Side-chain replacements in a minibinder against a Sporosarcina pleckstrin homology domain

A phenylalanine on a loop, beside strands bearing arginine, leucine, tyrosine and valine, marked the site on the target, a bacterial pleckstrin homology domain-containing protein from Sporosarcina. Variants of an 80-residue helical minibinder were ranked against this site, each compared with the best design so far, termed the reference. All structures and effects on binding came from computation rather than experiment.

Target sequence: MNNSSDQLLLSLSYISIHRVVDRIEQTHQKSYHTMCLFQDRITTSERSFPLKHVFDVSYRPFSGHTGLFYLHTNEGVFTFEIEEEPEQFILLYKQIQSK

Starting binder sequence: DEERRNMLRELLSEVRAENNPKSLLMFFYDAYTILYHFTGEGKFRKEAERMFKLFLMNVPRGAVMKMKKEVIEAIEKALQ

Predicted structure:
């Protein structure tokens, strides 16, 4: 099962958007999912993005611990709320794409 | 929640201070993205997608400044 295109290279956790009533506990309403980087694609819980269709990835930090991670694709931009700094994910993505 | 409110306050300050049209369009994109995450309303996701498409184009400064007013109003309403 482990050819080079199917090897997980790195992953990030991201937060899913919720429509649940938030007056009781906000932390209980966060749903964590995984974004995975492979040699030829980025996958999320909902989609697979071939790297040929991903033109850039970028990150906007905010003063707290949460920021916005962007996938810039041929279908538009897809945005993910993350609580960790994605520096290694972005660097590896750029290394793959520079080849 | 309070983290998202803080993100919106940061964006409000940045939008008010910024005059570069390309920078403003990305701030508008960020604002609509957070508004979508904060409210769950699909209209904000569509507006965020539109801001990014405009960022890839050469949009006249006057049009961007009109959008600035709209974005400020949307943020302020969400923070009420």
């Amino acid at each position: 099962m482990n050819n080079s295109s199917d090897q997980l290279l790195l992953s990030l956790s991201y937060i899913s958007i919720h429509r649940v009533v938030d007056r009781i506990e906000q932390t209980h309403q966060k749903s964590y999912h995984t974004m995975c980087l492979f040699q030829d694609r980025i996958t999320t819980s909902e989609r697979s993005f071939p790297l040929k269709h991903v033109f850039d990835v970028s990150y906007r930090p905010f003063s707290g611990h949460t920021g916005l991670f962007y996938l810039h694709t041929n279908e538009g931009v897809f945005t993910f709320e993350i609580e960790e700094e994605p520096e290694q994910f972005i660097l590896l993505y750029k290394q793959i794409q520079s080849k | 929640d309070e983290e998202r409110r803080n993100m919106l306050r940061e964006l409000l300050s940045e939008v008010r201070a910024e005059n570069n049209p390309k920078s403003l369009l990305m701030f508008f994109y960020d604002a609509y993205t957070i508004l979508y995450h904060f409210t769950g309303e699909g209209k904000f996701r569509k507006e965020a997608e539109r801001m990014f498409k405009l960022f890839l184009m050469n949009v006249p400064r006057g049009a961007v400044m009109k959008m600035k007013k709209e974005v400020i109003e949307a943020i302020e309403k969400a923070l009420q």

1. Glu10His with Phe27Trp was predicted to impair binding. Binder Glu10, on helix 1, had rested against target Phe62 and hydrogen-bonded to the backbone and side chain of target Ser63, whereas binder Phe27, on helix 2, only grazed target Arg60. The variant could not be placed reliably, and the effects of the two replacements could not be separated.

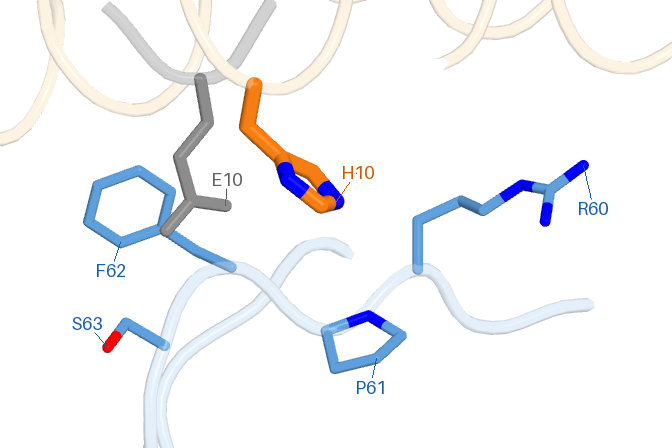
Glu10His, with the old side chain in gray, the new one in orange, and target Arg60, Pro61, Phe62 and Ser63 in blue. Each close-up shows one of several predicted models, with close polar atoms joined by dashes; some don't hold up in repeat predictions, and the text doesn't count them.

2. When Glu10Gln and Glu14Asp were tried, modelled binding dropped. Glutamine removed the charge beside target Ser63, while aspartate shortened the helix 1 side chain that had formed a salt bridge with target Arg60. Either could have loosened the helix's hold, but no dependable complex emerged to show which.

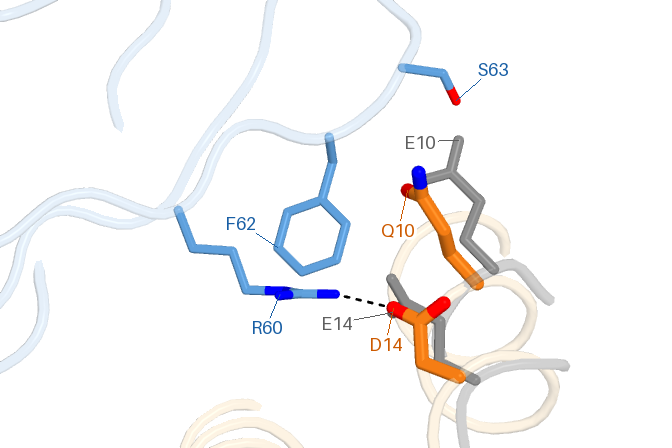
Glu10Gln and Glu14Asp, with target Arg60, Phe62 and Ser63.

3. Glu10Asn alone disfavored binding in the model. The variant's position on the target was uncertain, but a shorter, neutral amide was plausibly less able than glutamate to reach target Ser63 and accept its hydrogen bonds.

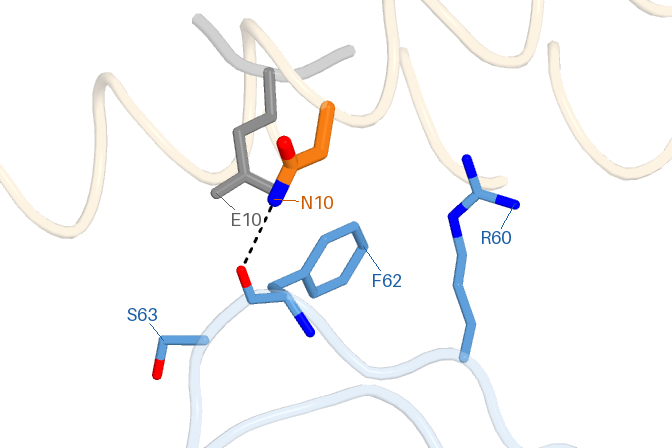
Glu10Asn, with target Arg60, Phe62 and Ser63.

4. Bearing Arg4Tyr and Tyr29Asn, the binder was predicted to bind far more strongly. On helix 1, Arg4 had formed a salt bridge with target Glu81; tyrosine instead hydrogen-bonded to that residue and lay against both it and target Lys30. On helix 2, Asn29 kept the hydrogen bond to target Thr79 but gave up the old ring's packing on target Tyr70 and Val77. The binder shifted, bringing its Met26, Phe55 and Leu56 onto target Tyr70, Val77 and Glu75, respectively, while its Thr33 left target Thr79 and its Ile34 left target Phe62. The gain may have reflected this reseating, and neither replacement could be credited alone. Both were carried into the new reference.

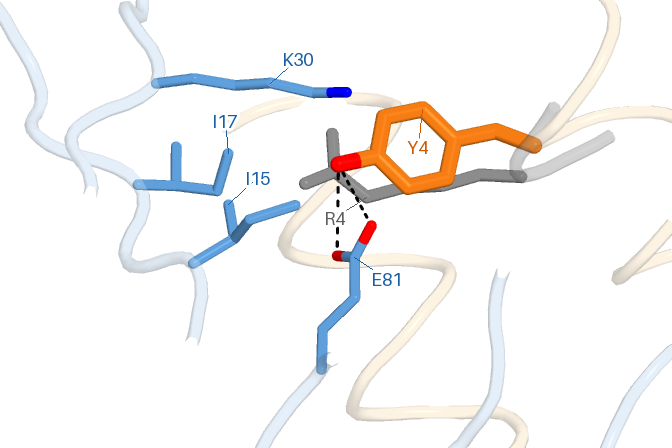
Arg4Tyr, with target Ile15, Ile17, Lys30 and Glu81.

5. The variant with Met7Phe and Phe38His, set against the reference, was a far weaker predicted binder. Binder Met7, on helix 1, had packed against target Phe62 and Thr66, while Phe38, on helix 2, had only brushed target His28. A rigid ring may have fitted the target loop less well than flexible methionine, although the paired change and the lack of a reliable complex left this unresolved.

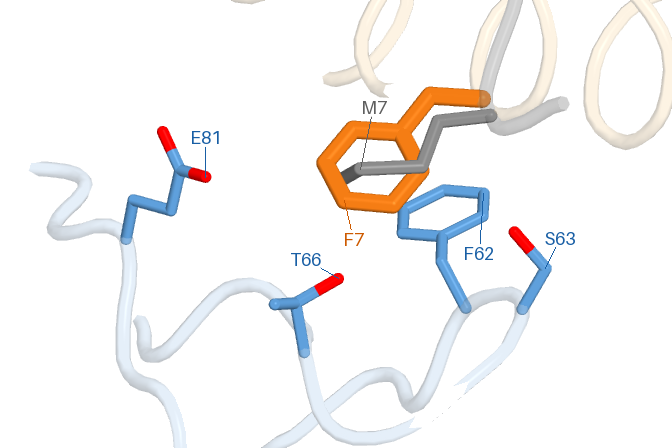
Met7Phe, with target Phe62, Ser63, Thr66 and Glu81.

6. Asp30Lys brought a large predicted impairment. From helix 2, binder Asp30 had formed a salt bridge with target Arg60, hydrogen-bonded to target Tyr70 and packed against that ring and target Leu68. The lysine variant found no convincing placement, probably because it presented a long, positive side chain to an arginine.

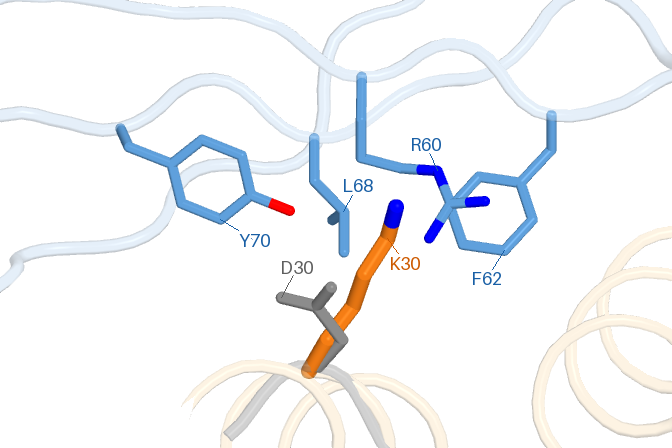
Asp30Lys, laid onto the earlier design's pose, with target Arg60, Phe62, Leu68 and Tyr70.

7. When Met7Trp was tried, computed binding fell sharply. Tryptophan retained the packing on target Phe62 and Thr66, reached target Glu81 and added a hydrogen bond to the backbone of target Ser63. However, binder Glu3 lost its hydrogen bonds to the backbone of target His65 and Thr66. The bulky indole may have disturbed the fit between helix 1 and this loop at a cost that its new contacts did not repay.

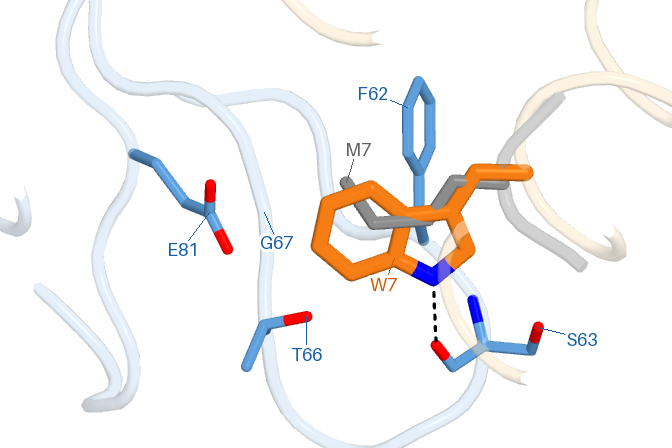
Met7Trp, with target Phe62, Ser63, Thr66, Gly67 and Glu81.

8. Leu11Gln, in helix 1, strongly disfavored modelled binding. Leucine had supplied a nonpolar surface for the ring of target Phe62. A polar amide was presumably a poor substitute, though no trustworthy arrangement of the complex was obtained.

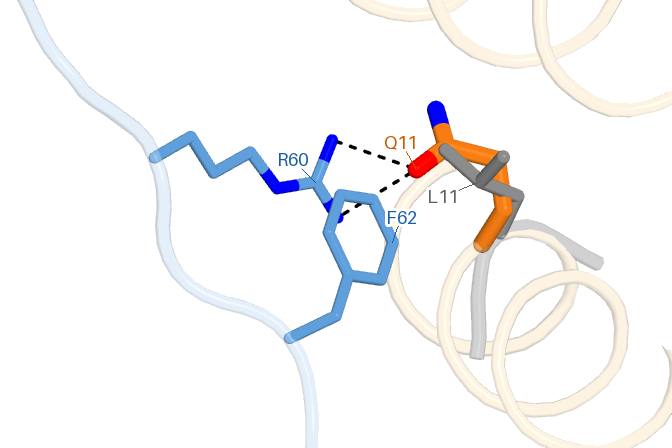
Leu11Gln, with target Arg60 and Phe62.

9. With Glu14Arg and Asp30Asn, the binder was expected to bind far less strongly. Both original carboxylates had paired with target Arg60; one position now became positive and the other neutral. Lost charge complementarity was a likely cause, but the binding mode was uncertain and the share of each replacement unknown.

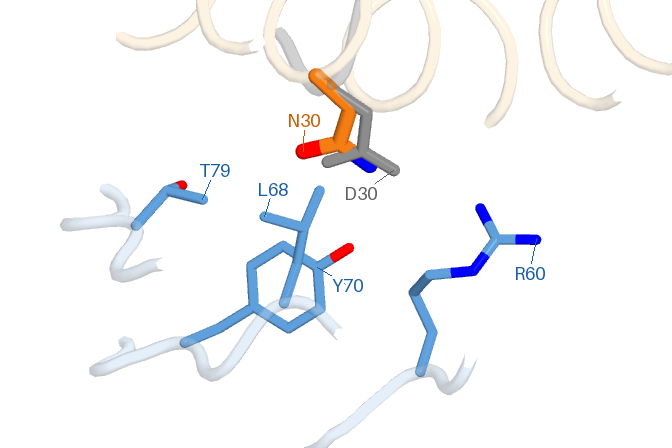
Asp30Asn, laid onto the earlier design's pose, with target Arg60, Leu68, Tyr70 and Thr79.

10. The variant with Asp30Gly and Phe55Val was computed to be a much weaker binder than the reference. Glycine lost the salt bridge to target Arg60 and the hydrogen bond to target Tyr70, keeping only marginal contact with the surface, whereas Val55, on helix 3, still packed against target Val77. Binder Met26, Thr33 and Phe52 gained contacts with target His72, Thr79 and Glu75, respectively, and binder Glu3 lost its bond to the backbone of target Thr66. The missing carboxylate seemed the likelier cause, although it was not isolated.

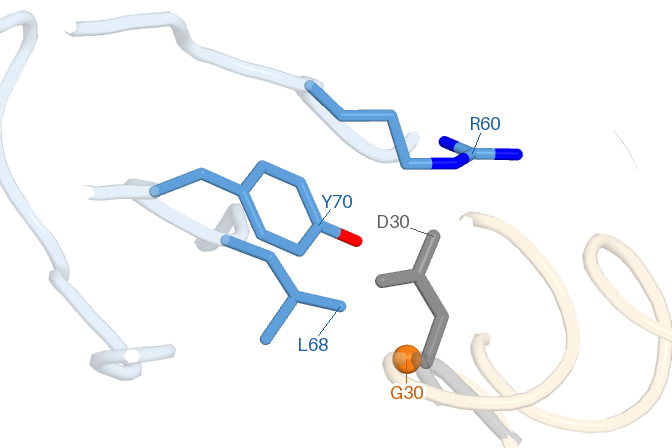
Asp30Gly, with target Arg60, Leu68 and Tyr70.

11. Phe27Leu with Phe55Val gave a predicted improvement. Like the rings they replaced, binder Leu27 only skimmed target Arg60 and binder Val55 rested on target Val77, while binder Leu56 lost contact with target Glu75. These contacts did not explain the gain. Both replacements entered the reference, and the presence of Val55 in an improved design pointed further to glycine as the liability in trial 10.

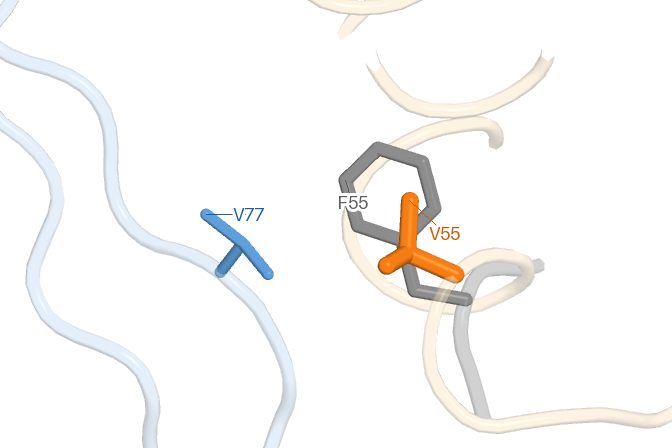
Phe55Val, with target Val77.

12. On trying Glu10Thr with Thr39Ser, binding declined in the model. Binder Thr10 lost glutamate's contacts with target Phe62 and Ser63 and scarcely reached target Arg60. At the end of helix 2, Ser39 preserved the hydrogen bond from its backbone to target His28, but the backbone of neighboring Gly40 lost its bond to target Arg19. Either loss could have contributed.

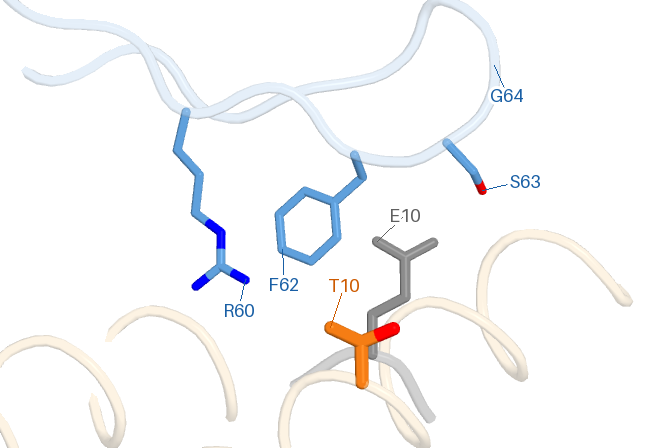
Glu10Thr, with target Arg60, Phe62, Ser63 and Gly64.

13. Asp30Glu heavily disfavored predicted binding. Glutamate kept the salt bridge to target Arg60, the hydrogen bond to target Tyr70 and the packing on target Leu68 and Tyr70, so the contacts offered no explanation. Its additional methylene may have been accommodated only with strain, which would make length as important here as charge.

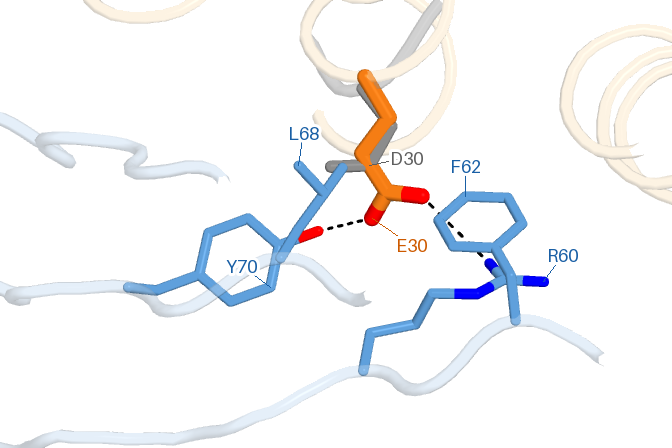
Asp30Glu, with target Arg60, Phe62, Leu68 and Tyr70.

14. Carrying Phe38Tyr, the binder was predicted to bind with about the same strength. The backbone of binder Phe38 had hydrogen-bonded to target His28 in this reference, whereas tyrosine made only glancing contact. Neither that bond nor the added hydroxyl appeared decisive, and the reference kept phenylalanine.

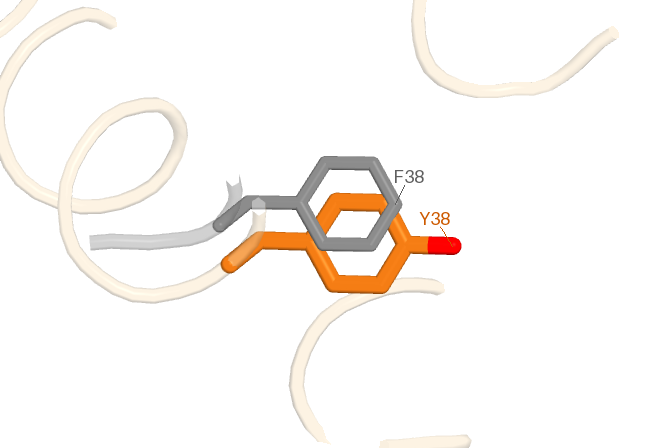
Phe38Tyr, with no target residue close enough to be drawn.

15. The Glu10Tyr variant was a far weaker binder than the reference in the model. Tyrosine still lay against target Phe62 but made no hydrogen bonds to target Ser63, and binder Glu3 lost its bond to the backbone of target Thr66. A new salt bridge from binder Arg45 to target Glu46 and renewed packing of binder Leu56 on target Glu75 did not compensate. This suggested that the loop needed a carboxylate here as well as packing.

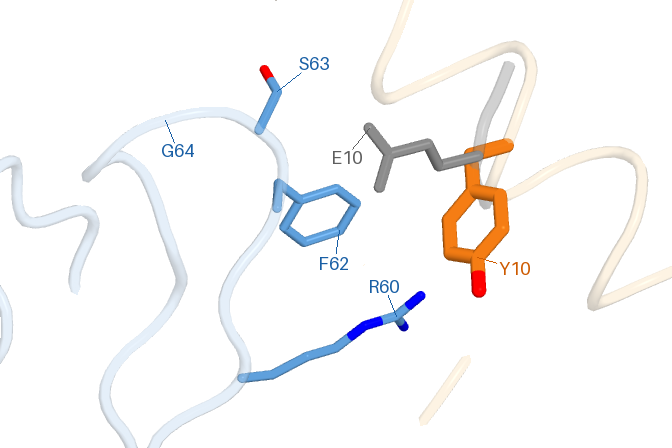
Glu10Tyr, with target Arg60, Phe62, Ser63 and Gly64.

16. Ile34Arg produced a severe computed impairment. On helix 2, isoleucine had made a hydrophobic contact with target Leu68. The variant could not be seated with confidence, plausibly because a long, charged side chain was costly to bury against leucine.

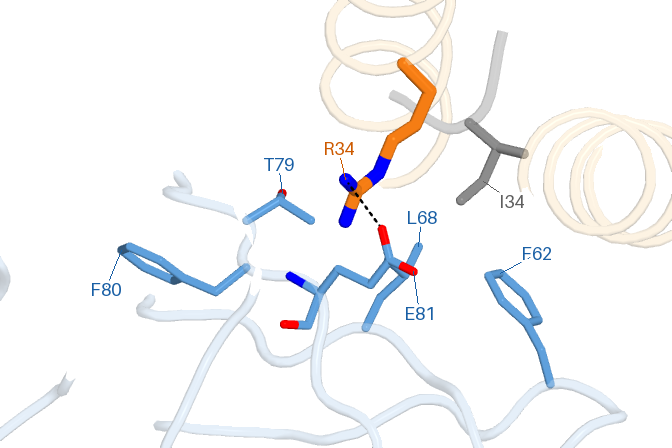
Ile34Arg, with target Phe62, Leu68, Thr79, Phe80 and Glu81.

17. When Leu11Tyr and Thr39Ala were tried, predicted binding dropped steeply. No reliable complex was obtained. Binder Thr39 had bonded to target His28 through its backbone, which alanine could in principle also do, so crowding of target Phe62 by the larger Tyr11 was the more natural, though unproven, explanation.

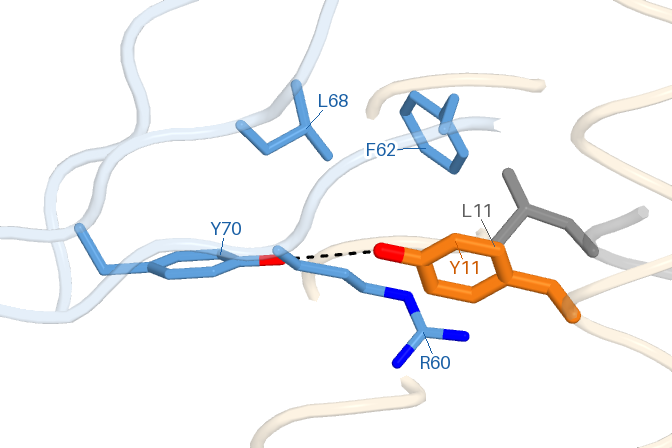
Leu11Tyr, with target Arg60, Phe62, Leu68 and Tyr70.

18. Phe52Gly, in helix 3, strongly favored modelled binding. Removing the ring abolished its packing on target Gly76, Val77 and Phe78 but preserved the hydrogen bond between the binder's backbone and that of target Val77. Elsewhere, binder Tyr36 came to rest on target Ile17, and binder Arg45 formed a salt bridge with target Glu46. The ring may have kept the neighboring surfaces from settling together. This variant became the reference.

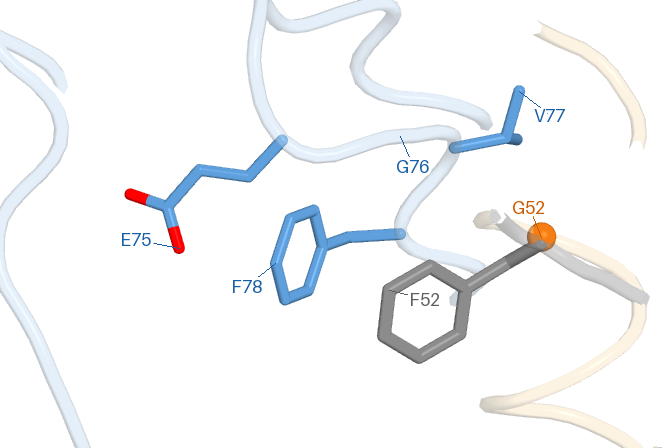
Phe52Gly, with target Glu75, Gly76, Val77 and Phe78.

The best design of the series thus carried Arg4Tyr, Phe27Leu, Tyr29Asn, Phe52Gly and Phe55Val. It ranked far above the start, and its interface was predicted with confidence.

Final binder sequence: DEEYRNMLRELLSEVRAENNPKSLLMLFNDAYTILYHFTGEGKFRKEAERMGKLVLMNVPRGAVMKMKKEVIEAIEKALQ

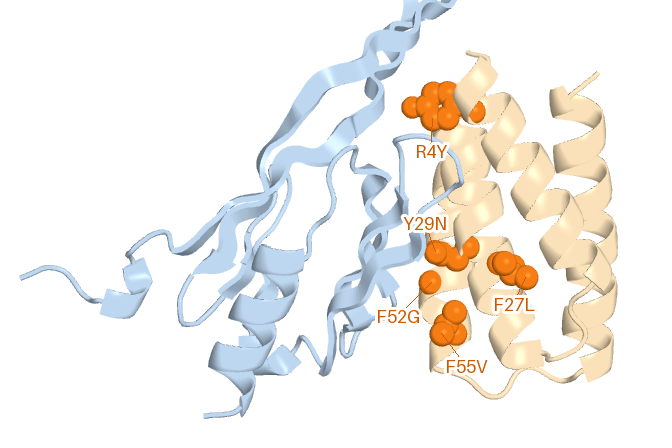
The whole final complex, with the target in pale blue, the binder in pale orange and the side chains that differ from the start as orange spheres.

Overall, the predictions favored a binder that met target Phe62 and Leu68 with nonpolar, nonaromatic side chains, namely Met7, Leu11 and Ile34. Beside these they favored precisely placed acids: binder Glu10 for target Ser63, and binder Asp30 for target Arg60 and Tyr70. Binder Glu14 also paired with that arginine, though it was never replaced alone, and binder Glu3 held the backbone of the target loop. At binder position 52, glycine was much preferred to phenylalanine, with the backbone bond to target Val77 intact. Binder Tyr4 against target Lys30 and Glu81, Asn29 against target Thr79, and the smaller Leu27 and Val55 were supported only as pairs. The changes to avoid in the binder, according to the predictions, were aromatic bulk at position 7 and probably 11, polar or charged groups at 11 and 34, and departures from Glu10 or Asp30, including even the lengthening of that aspartate to glutamate.